# Fitting a nanobody to a PemK/MazF toxin

A glutamate projects from a helix of the target, a type II toxin-antitoxin system PemK/MazF family toxin from Xanthomonadaceae, and meets a lysine and a histidine of the starting nanobody. All structures and binding effects described here come from computation, not experiment.

Target sequence: MSLTHHPKPGEIFYCKFPDEYMHGEMIKTRPVIVLSKQLTGRPRLVNIVPISMTPPDPVGPHHVLVGAAYMPKRLRDRAGDRWVKCDMIYTMSLDRLELVTGHRDARGKRTYDKGALPPALLREIRVAIASCLGIHGKLFVKDQELPLPKPVVGLVAPLEPVAAAG

Starting nanobody: QVQLQESGGGLVQAGGSLRLSCVASGRKLELSQVVWFRQAPGKERKFVAAIKITTSAVAESVKGRFTISRDNAKNTVHLQMNSLKPEDTAVYYCHSHGAELAGGYWGKGTQVTVSS

Numbering is sequential along each chain rather than by antibody convention. Each mutant is compared with the reference, the best design so far.

## CDR3 along the helix and the following loop

H97R+E100L changes two CDR3 residues. Binder His97 hydrogen-bonds to that target glutamate, Glu124, and to the backbone of target Pro61, while binder Glu100 forms a salt bridge with target Arg123. The mutant ranks lower. It cannot be placed reliably on the target, and either mutation could be responsible.

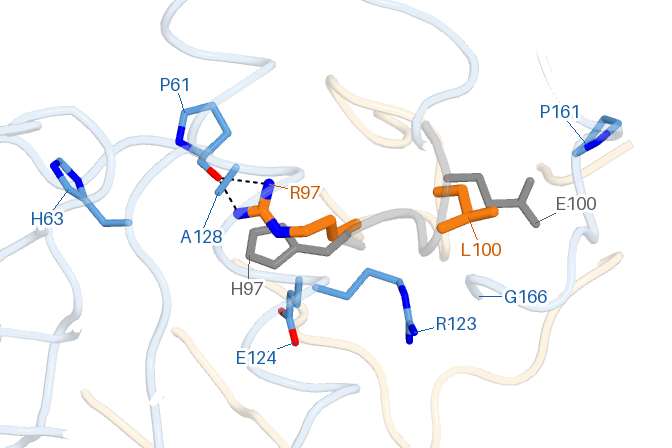
H97R+E100L, with old side chains in gray, new ones in orange, and target residues including Pro61, Arg123 and Glu124 in blue. Here and below, any dashes link polar atoms that lie close in one sampled model; the text counts only contacts that most of the models share.

H97R alone replaces the same histidine, which also rests against target Val64. Predicted affinity is essentially unchanged, so the reference stays. Arginine keeps the bond to target Pro61 and lies against target Glu124 and Ala128. This suggests that the previous loss involves E100L, perhaps through removal of the salt bridge.

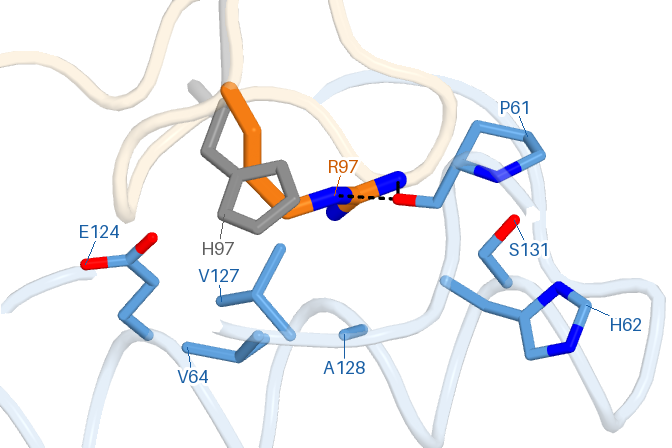
H97R beside target Pro61, Val64, Glu124 and Ala128.

In G103S+Y105L, binder Gly103 starts out grazing target Ser131, and binder Tyr105 has no lasting contact. Predicted affinity falls sharply, and no dependable pose emerges. CDR3 may need the glycine's flexibility or the tyrosine's support to take its shape.

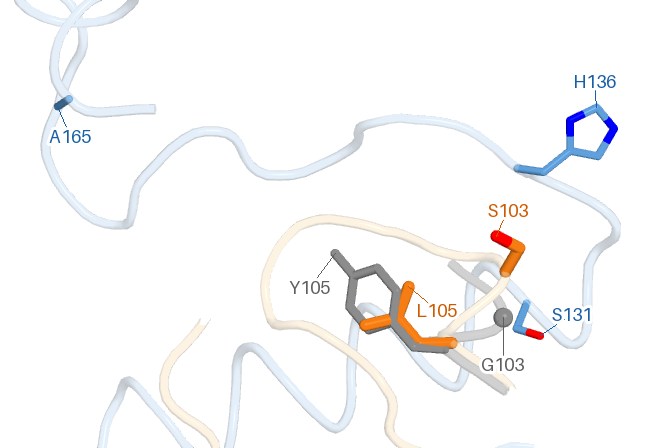
G103S+Y105L with target Ser131 and His136.

L101E+A102T alters binder Leu101, which lies against target Gly137 and Lys138, and binder Ala102, which touches target Ile135, His136 and Leu139. This mutant ranks higher and becomes the reference. Binder Thr102 reaches target Ala130 and adds hydrogen bonds to the backbone of target Ile135 and Gly137, while binder Glu101 stays against that glycine. Threonine plausibly fills the space better than alanine, although the pair shares the credit.

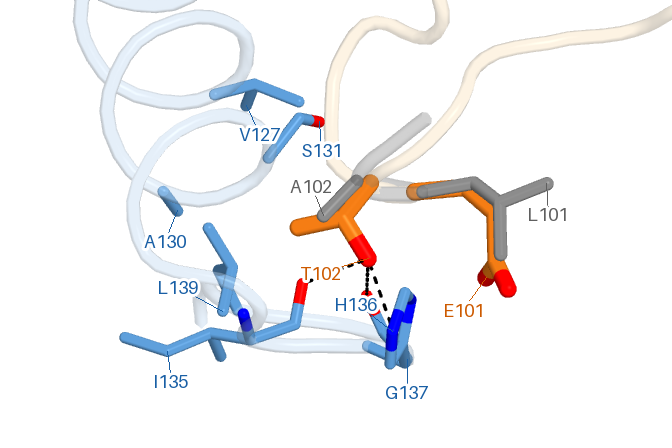
L101E+A102T among target Ala130, Ile135, Gly137 and Leu139.

## CDR1 and CDR2 at the strand edge

K52H+A57S lies in CDR2. Binder Lys52 forms a salt bridge with target Glu124 and bonds to the backbone of target Leu65, whereas binder Ala57 only brushes target Asp81 and Trp83. Predicted affinity rises, and both mutations are carried forward. Binder His52 hydrogen-bonds to the same partners as the lysine and touches target Leu121. Binder Ser57 bonds to target Asp81 and rests on target Leu65. Either the ring's packing or the new hydroxyl could explain the gain.

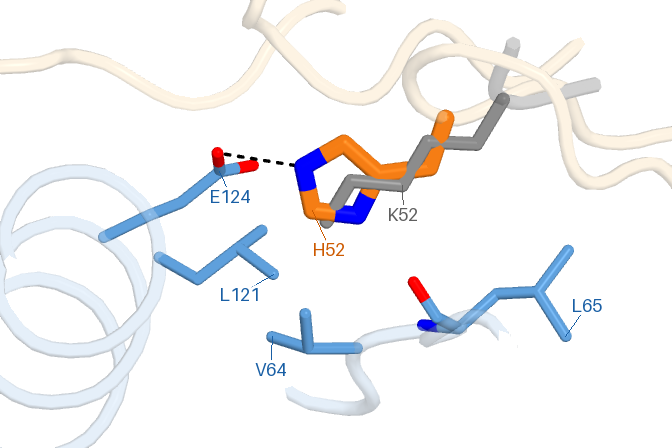
K52H with target Leu65, Leu121 and Glu124.

Q33R+T55Y replaces binder Gln33, which hydrogen-bonds to the target backbone at His63 and Leu65, and binder Thr55, which lies along target Leu65 to Gly67. By the model, the mutant is far less likely to bind. Its placement is uncertain. Glutamine's amide can both donate and accept hydrogen bonds along a strand edge, whereas arginine only donates, which may account for part of the loss.

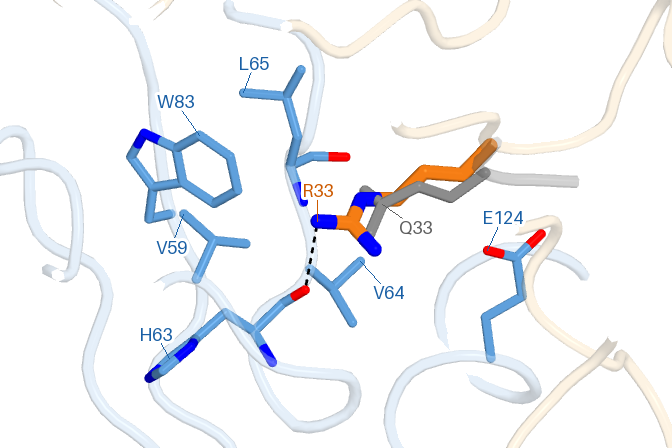
Q33R near target His63, Val64 and Leu65.

## The CDR3 tip and the CDR2 flank

L31Y+T102S changes binder Leu31, in glancing contact with target Glu124, and binder Thr102, nestled among target Ala130, Ser131, Ile135 and Leu139. The pair ranks lower. The tyrosine remains peripheral, and the serine holds no persistent contact. Losing threonine's methyl group probably loosens the loop, though an effect of L31Y cannot be excluded.

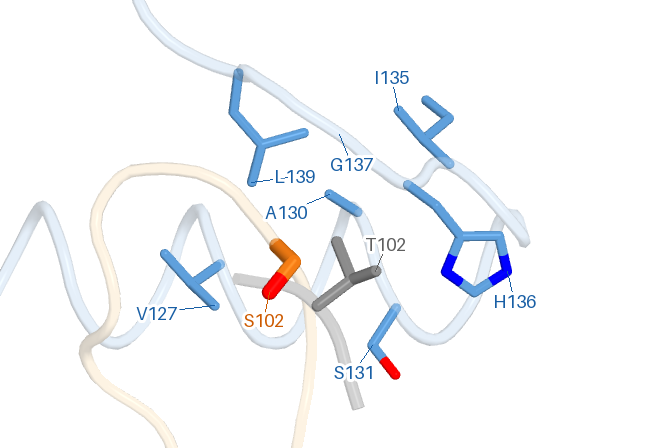
T102S among target Ala130, Ser131, Ile135 and Leu139.

T55I removes the hydroxyl of binder Thr55, a residue that hydrogen-bonds to the backbone of target Gly67. Predicted affinity falls. Isoleucine still touches target Leu65 and Gly67, but the bond and the contact with target Val66 disappear. Extra nonpolar bulk seems a poor substitute for a hydroxyl beside exposed backbone.

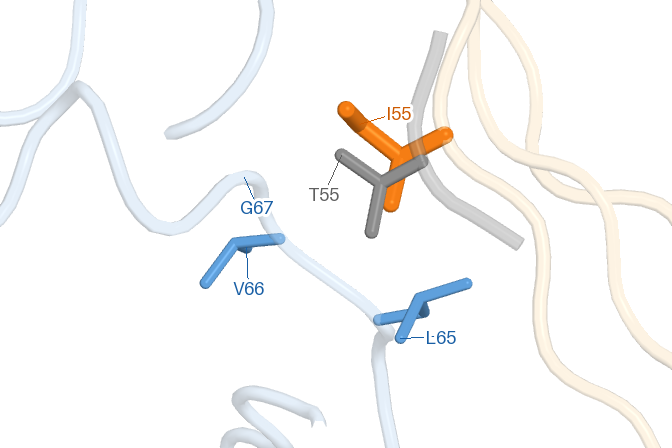
T55I alongside target Leu65, Val66 and Gly67.

T102V swaps a hydroxyl for a methyl at binder Thr102, whose side chain bonds to the backbone of target Ile135 and Gly137. The mutant ranks about level with the reference and is not adopted. Valine loses those side-chain bonds but keeps the packing and the main-chain bond to target Gly137. Taken with the alanine and serine variants, this suggests that a small branched shape matters more here than the hydroxyl.

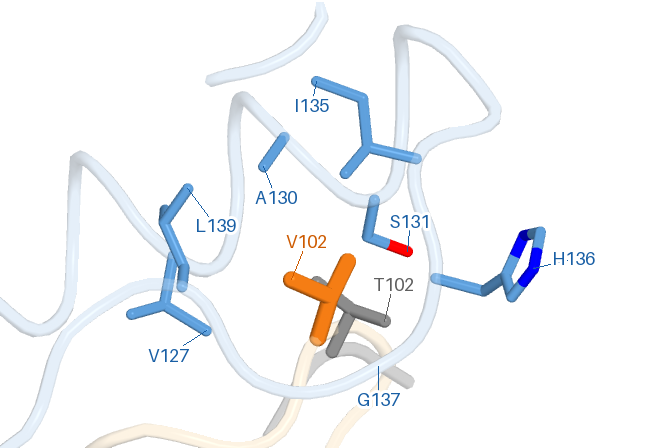
T102V with target Ala130, Ile135, His136 and Leu139.

E101R reverses the charge of binder Glu101, which in the current reference leans on target Lys138. The model makes this mutant less likely to bind. Arginine merely skims target Val127, Gly137 and Lys138, and binder Glu100 loses a salt bridge with that lysine. Repulsion between positive charges is a likely cause.

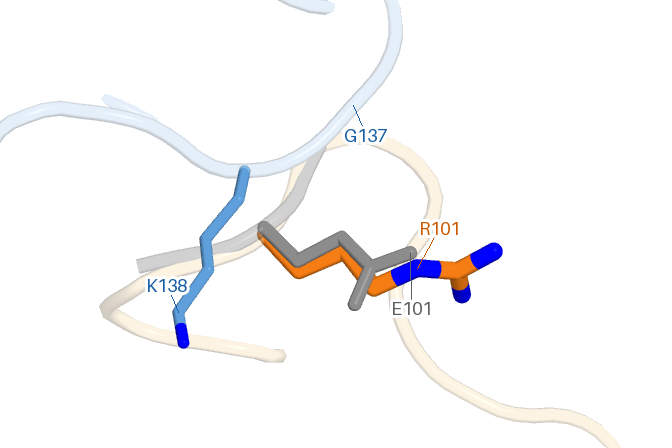
E101R next to target Gly137 and Lys138.

S57H enlarges binder Ser57, which touches target Leu65 and bonds to target Asp81. The result ranks lower. Histidine retains both interactions and adds packing against target Trp83, so the contacts do not explain the loss.

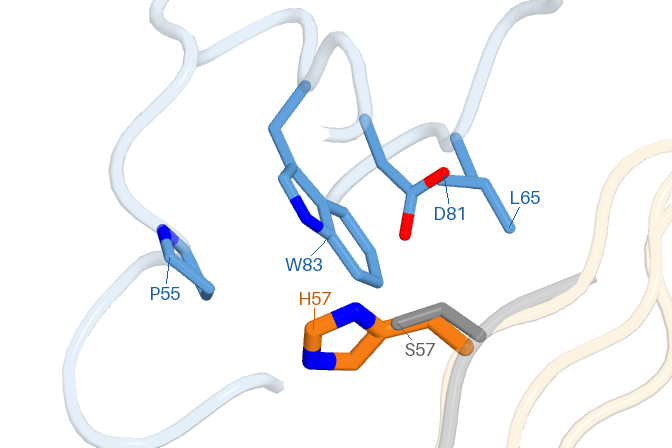
S57H with target Leu65, Asp81 and Trp83.

## The centre of the site and its rim

Q33F+G98M replaces binder Gln33, bonded to the target strand, and binder Gly98, which just reaches target Val127. Predicted affinity falls steeply, leaving no trustworthy pose. Phenylalanine cannot supply the amide's hydrogen bonds, and methionine may crowd the target helix, but their effects cannot be separated.

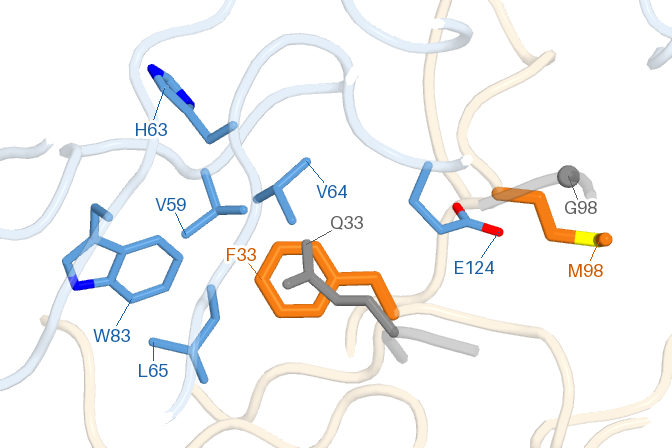
Q33F+G98M with target His63, Val64, Leu65 and Glu124.

S32E+S56L changes binder Ser32 and Ser56, which lightly touch target Glu124 and Leu65, respectively. This mutant ranks below the reference. Both new side chains stay marginal, while binder His97 loses packing against target Pro61 and Glu124. An added negative charge near the target's glutamate may be unfavorable.

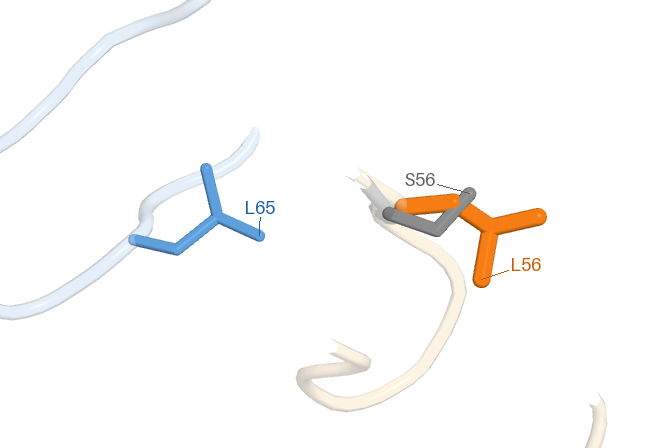
S56L beside target Leu65.

Q33W changes only binder Gln33, the partner of the target backbone at His63 and Leu65. The mutant ranks far lower and has no well-defined pose. Arginine, phenylalanine and tryptophan are all larger than glutamine and lack its paired donor and acceptor, so crowding and lost hydrogen bonds could explain every result at this position.

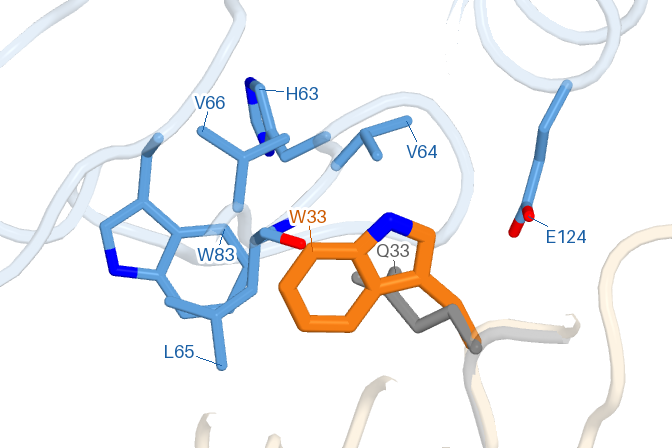
Q33W laid onto the reference pose, near target His63, Leu65 and Trp83.

S56G+G98W trims binder Ser56 and enlarges binder Gly98, which make faint contact with target Leu65 and Val127, respectively. Binding becomes much less likely, by the model, and the complex is poorly defined. Both mutants that enlarge binder Gly98 fare badly, hinting at tight space or a need for glycine's backbone freedom, though neither changes it alone.

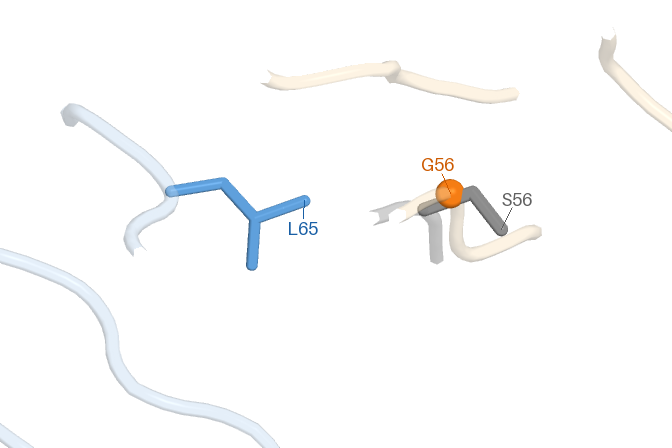
S56G laid onto the reference pose, beside target Leu65.

H52F+G103H replaces binder His52, bonded to target Leu65 and Glu124, and binder Gly103, whose backbone now bonds to target Ser131. A large fall in predicted affinity follows. Phenylalanine touches target Leu121 and Glu124 without hydrogen bonding, and the new histidine scarcely reaches target Gly137. Lost polar contacts at either position could be responsible.

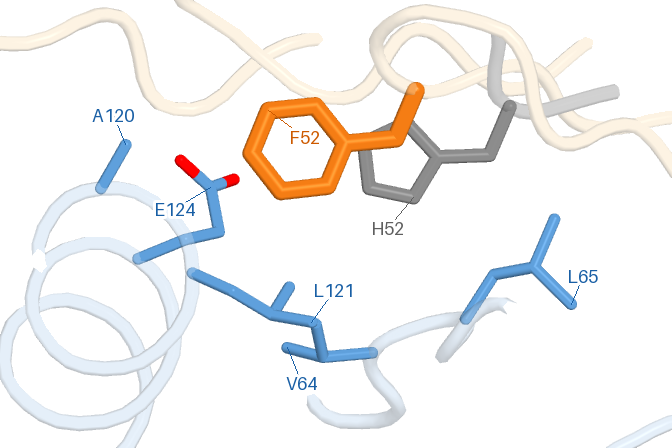
H52F with target Leu65, Leu121 and Glu124.

I53Y puts an aromatic ring in place of binder Ile53, which sits against target Leu121. The mutant ranks higher and becomes the reference. Tyrosine packs against target Leu148 and Pro149 instead. Its longer, flat side chain probably suits this nonpolar patch on an outlying loop.

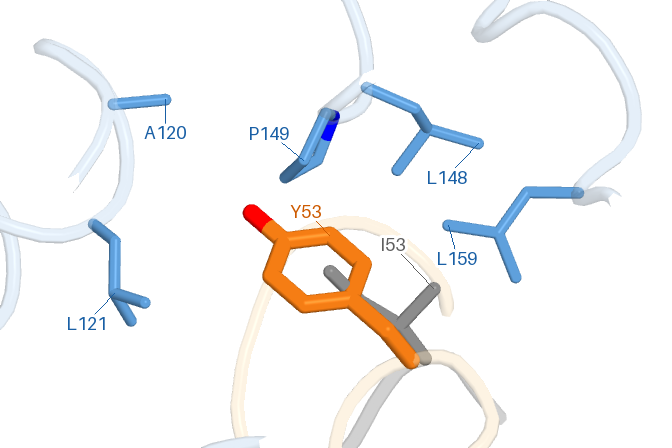
I53Y with target Leu121, Leu148 and Pro149, the old binder laid onto the new pose.

## The whole interface

The best design carries K52H+I53Y+A57S+L101E+A102T. It ranks far higher than the start, and its interface is predicted with confidence.

Final nanobody: QVQLQESGGGLVQAGGSLRLSCVASGRKLELSQVVWFRQAPGKERKFVAAIHYTTSSVAESVKGRFTISRDNAKNTVHLQMNSLKPEDTAVYYCHSHGAEETGGYWGKGTQVTVSS

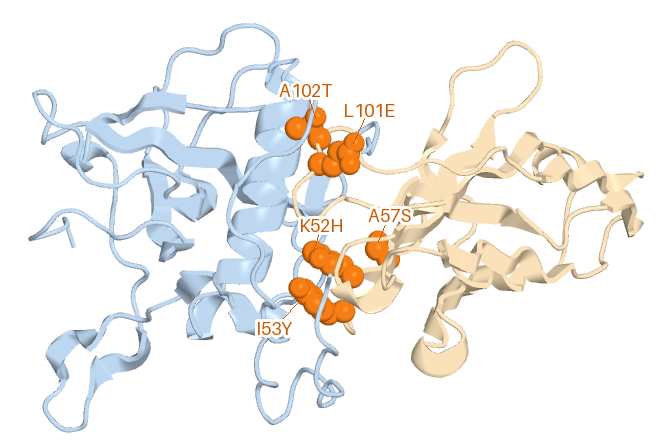
The final complex, with the target in pale blue, the binder in pale orange and side chains that differ from the start as orange spheres.

The predictions favor a binder that satisfies the target's exposed backbone with compact polar side chains. Binder Gln33 and His52 meet the strand at target His63 to Leu65, with binder Thr55 alongside and binder Ser57 facing target Asp81. Binder His52 and His97 engage target Glu124, though arginine is tolerated at position 97.

Around this core, aromatic residues supply packing. Binder Phe37, His95 and Trp106 cover target Pro61, and binder Phe47 meets target Val59 and Trp83, all untested by mutation. Binder Tyr53 reaches target Leu148 and Pro149. In CDR3, the predictions favor glutamates at 100 and 101, near target Arg123 and Lys138, and a small branched residue, threonine or valine, at 102.

They disfavor bulk at binder position 33, isoleucine at 55, histidine at 57 and arginine at 101. Paired mutations also argue, less directly, against making binder position 52 nonpolar or replacing its glycines at 98 and 103.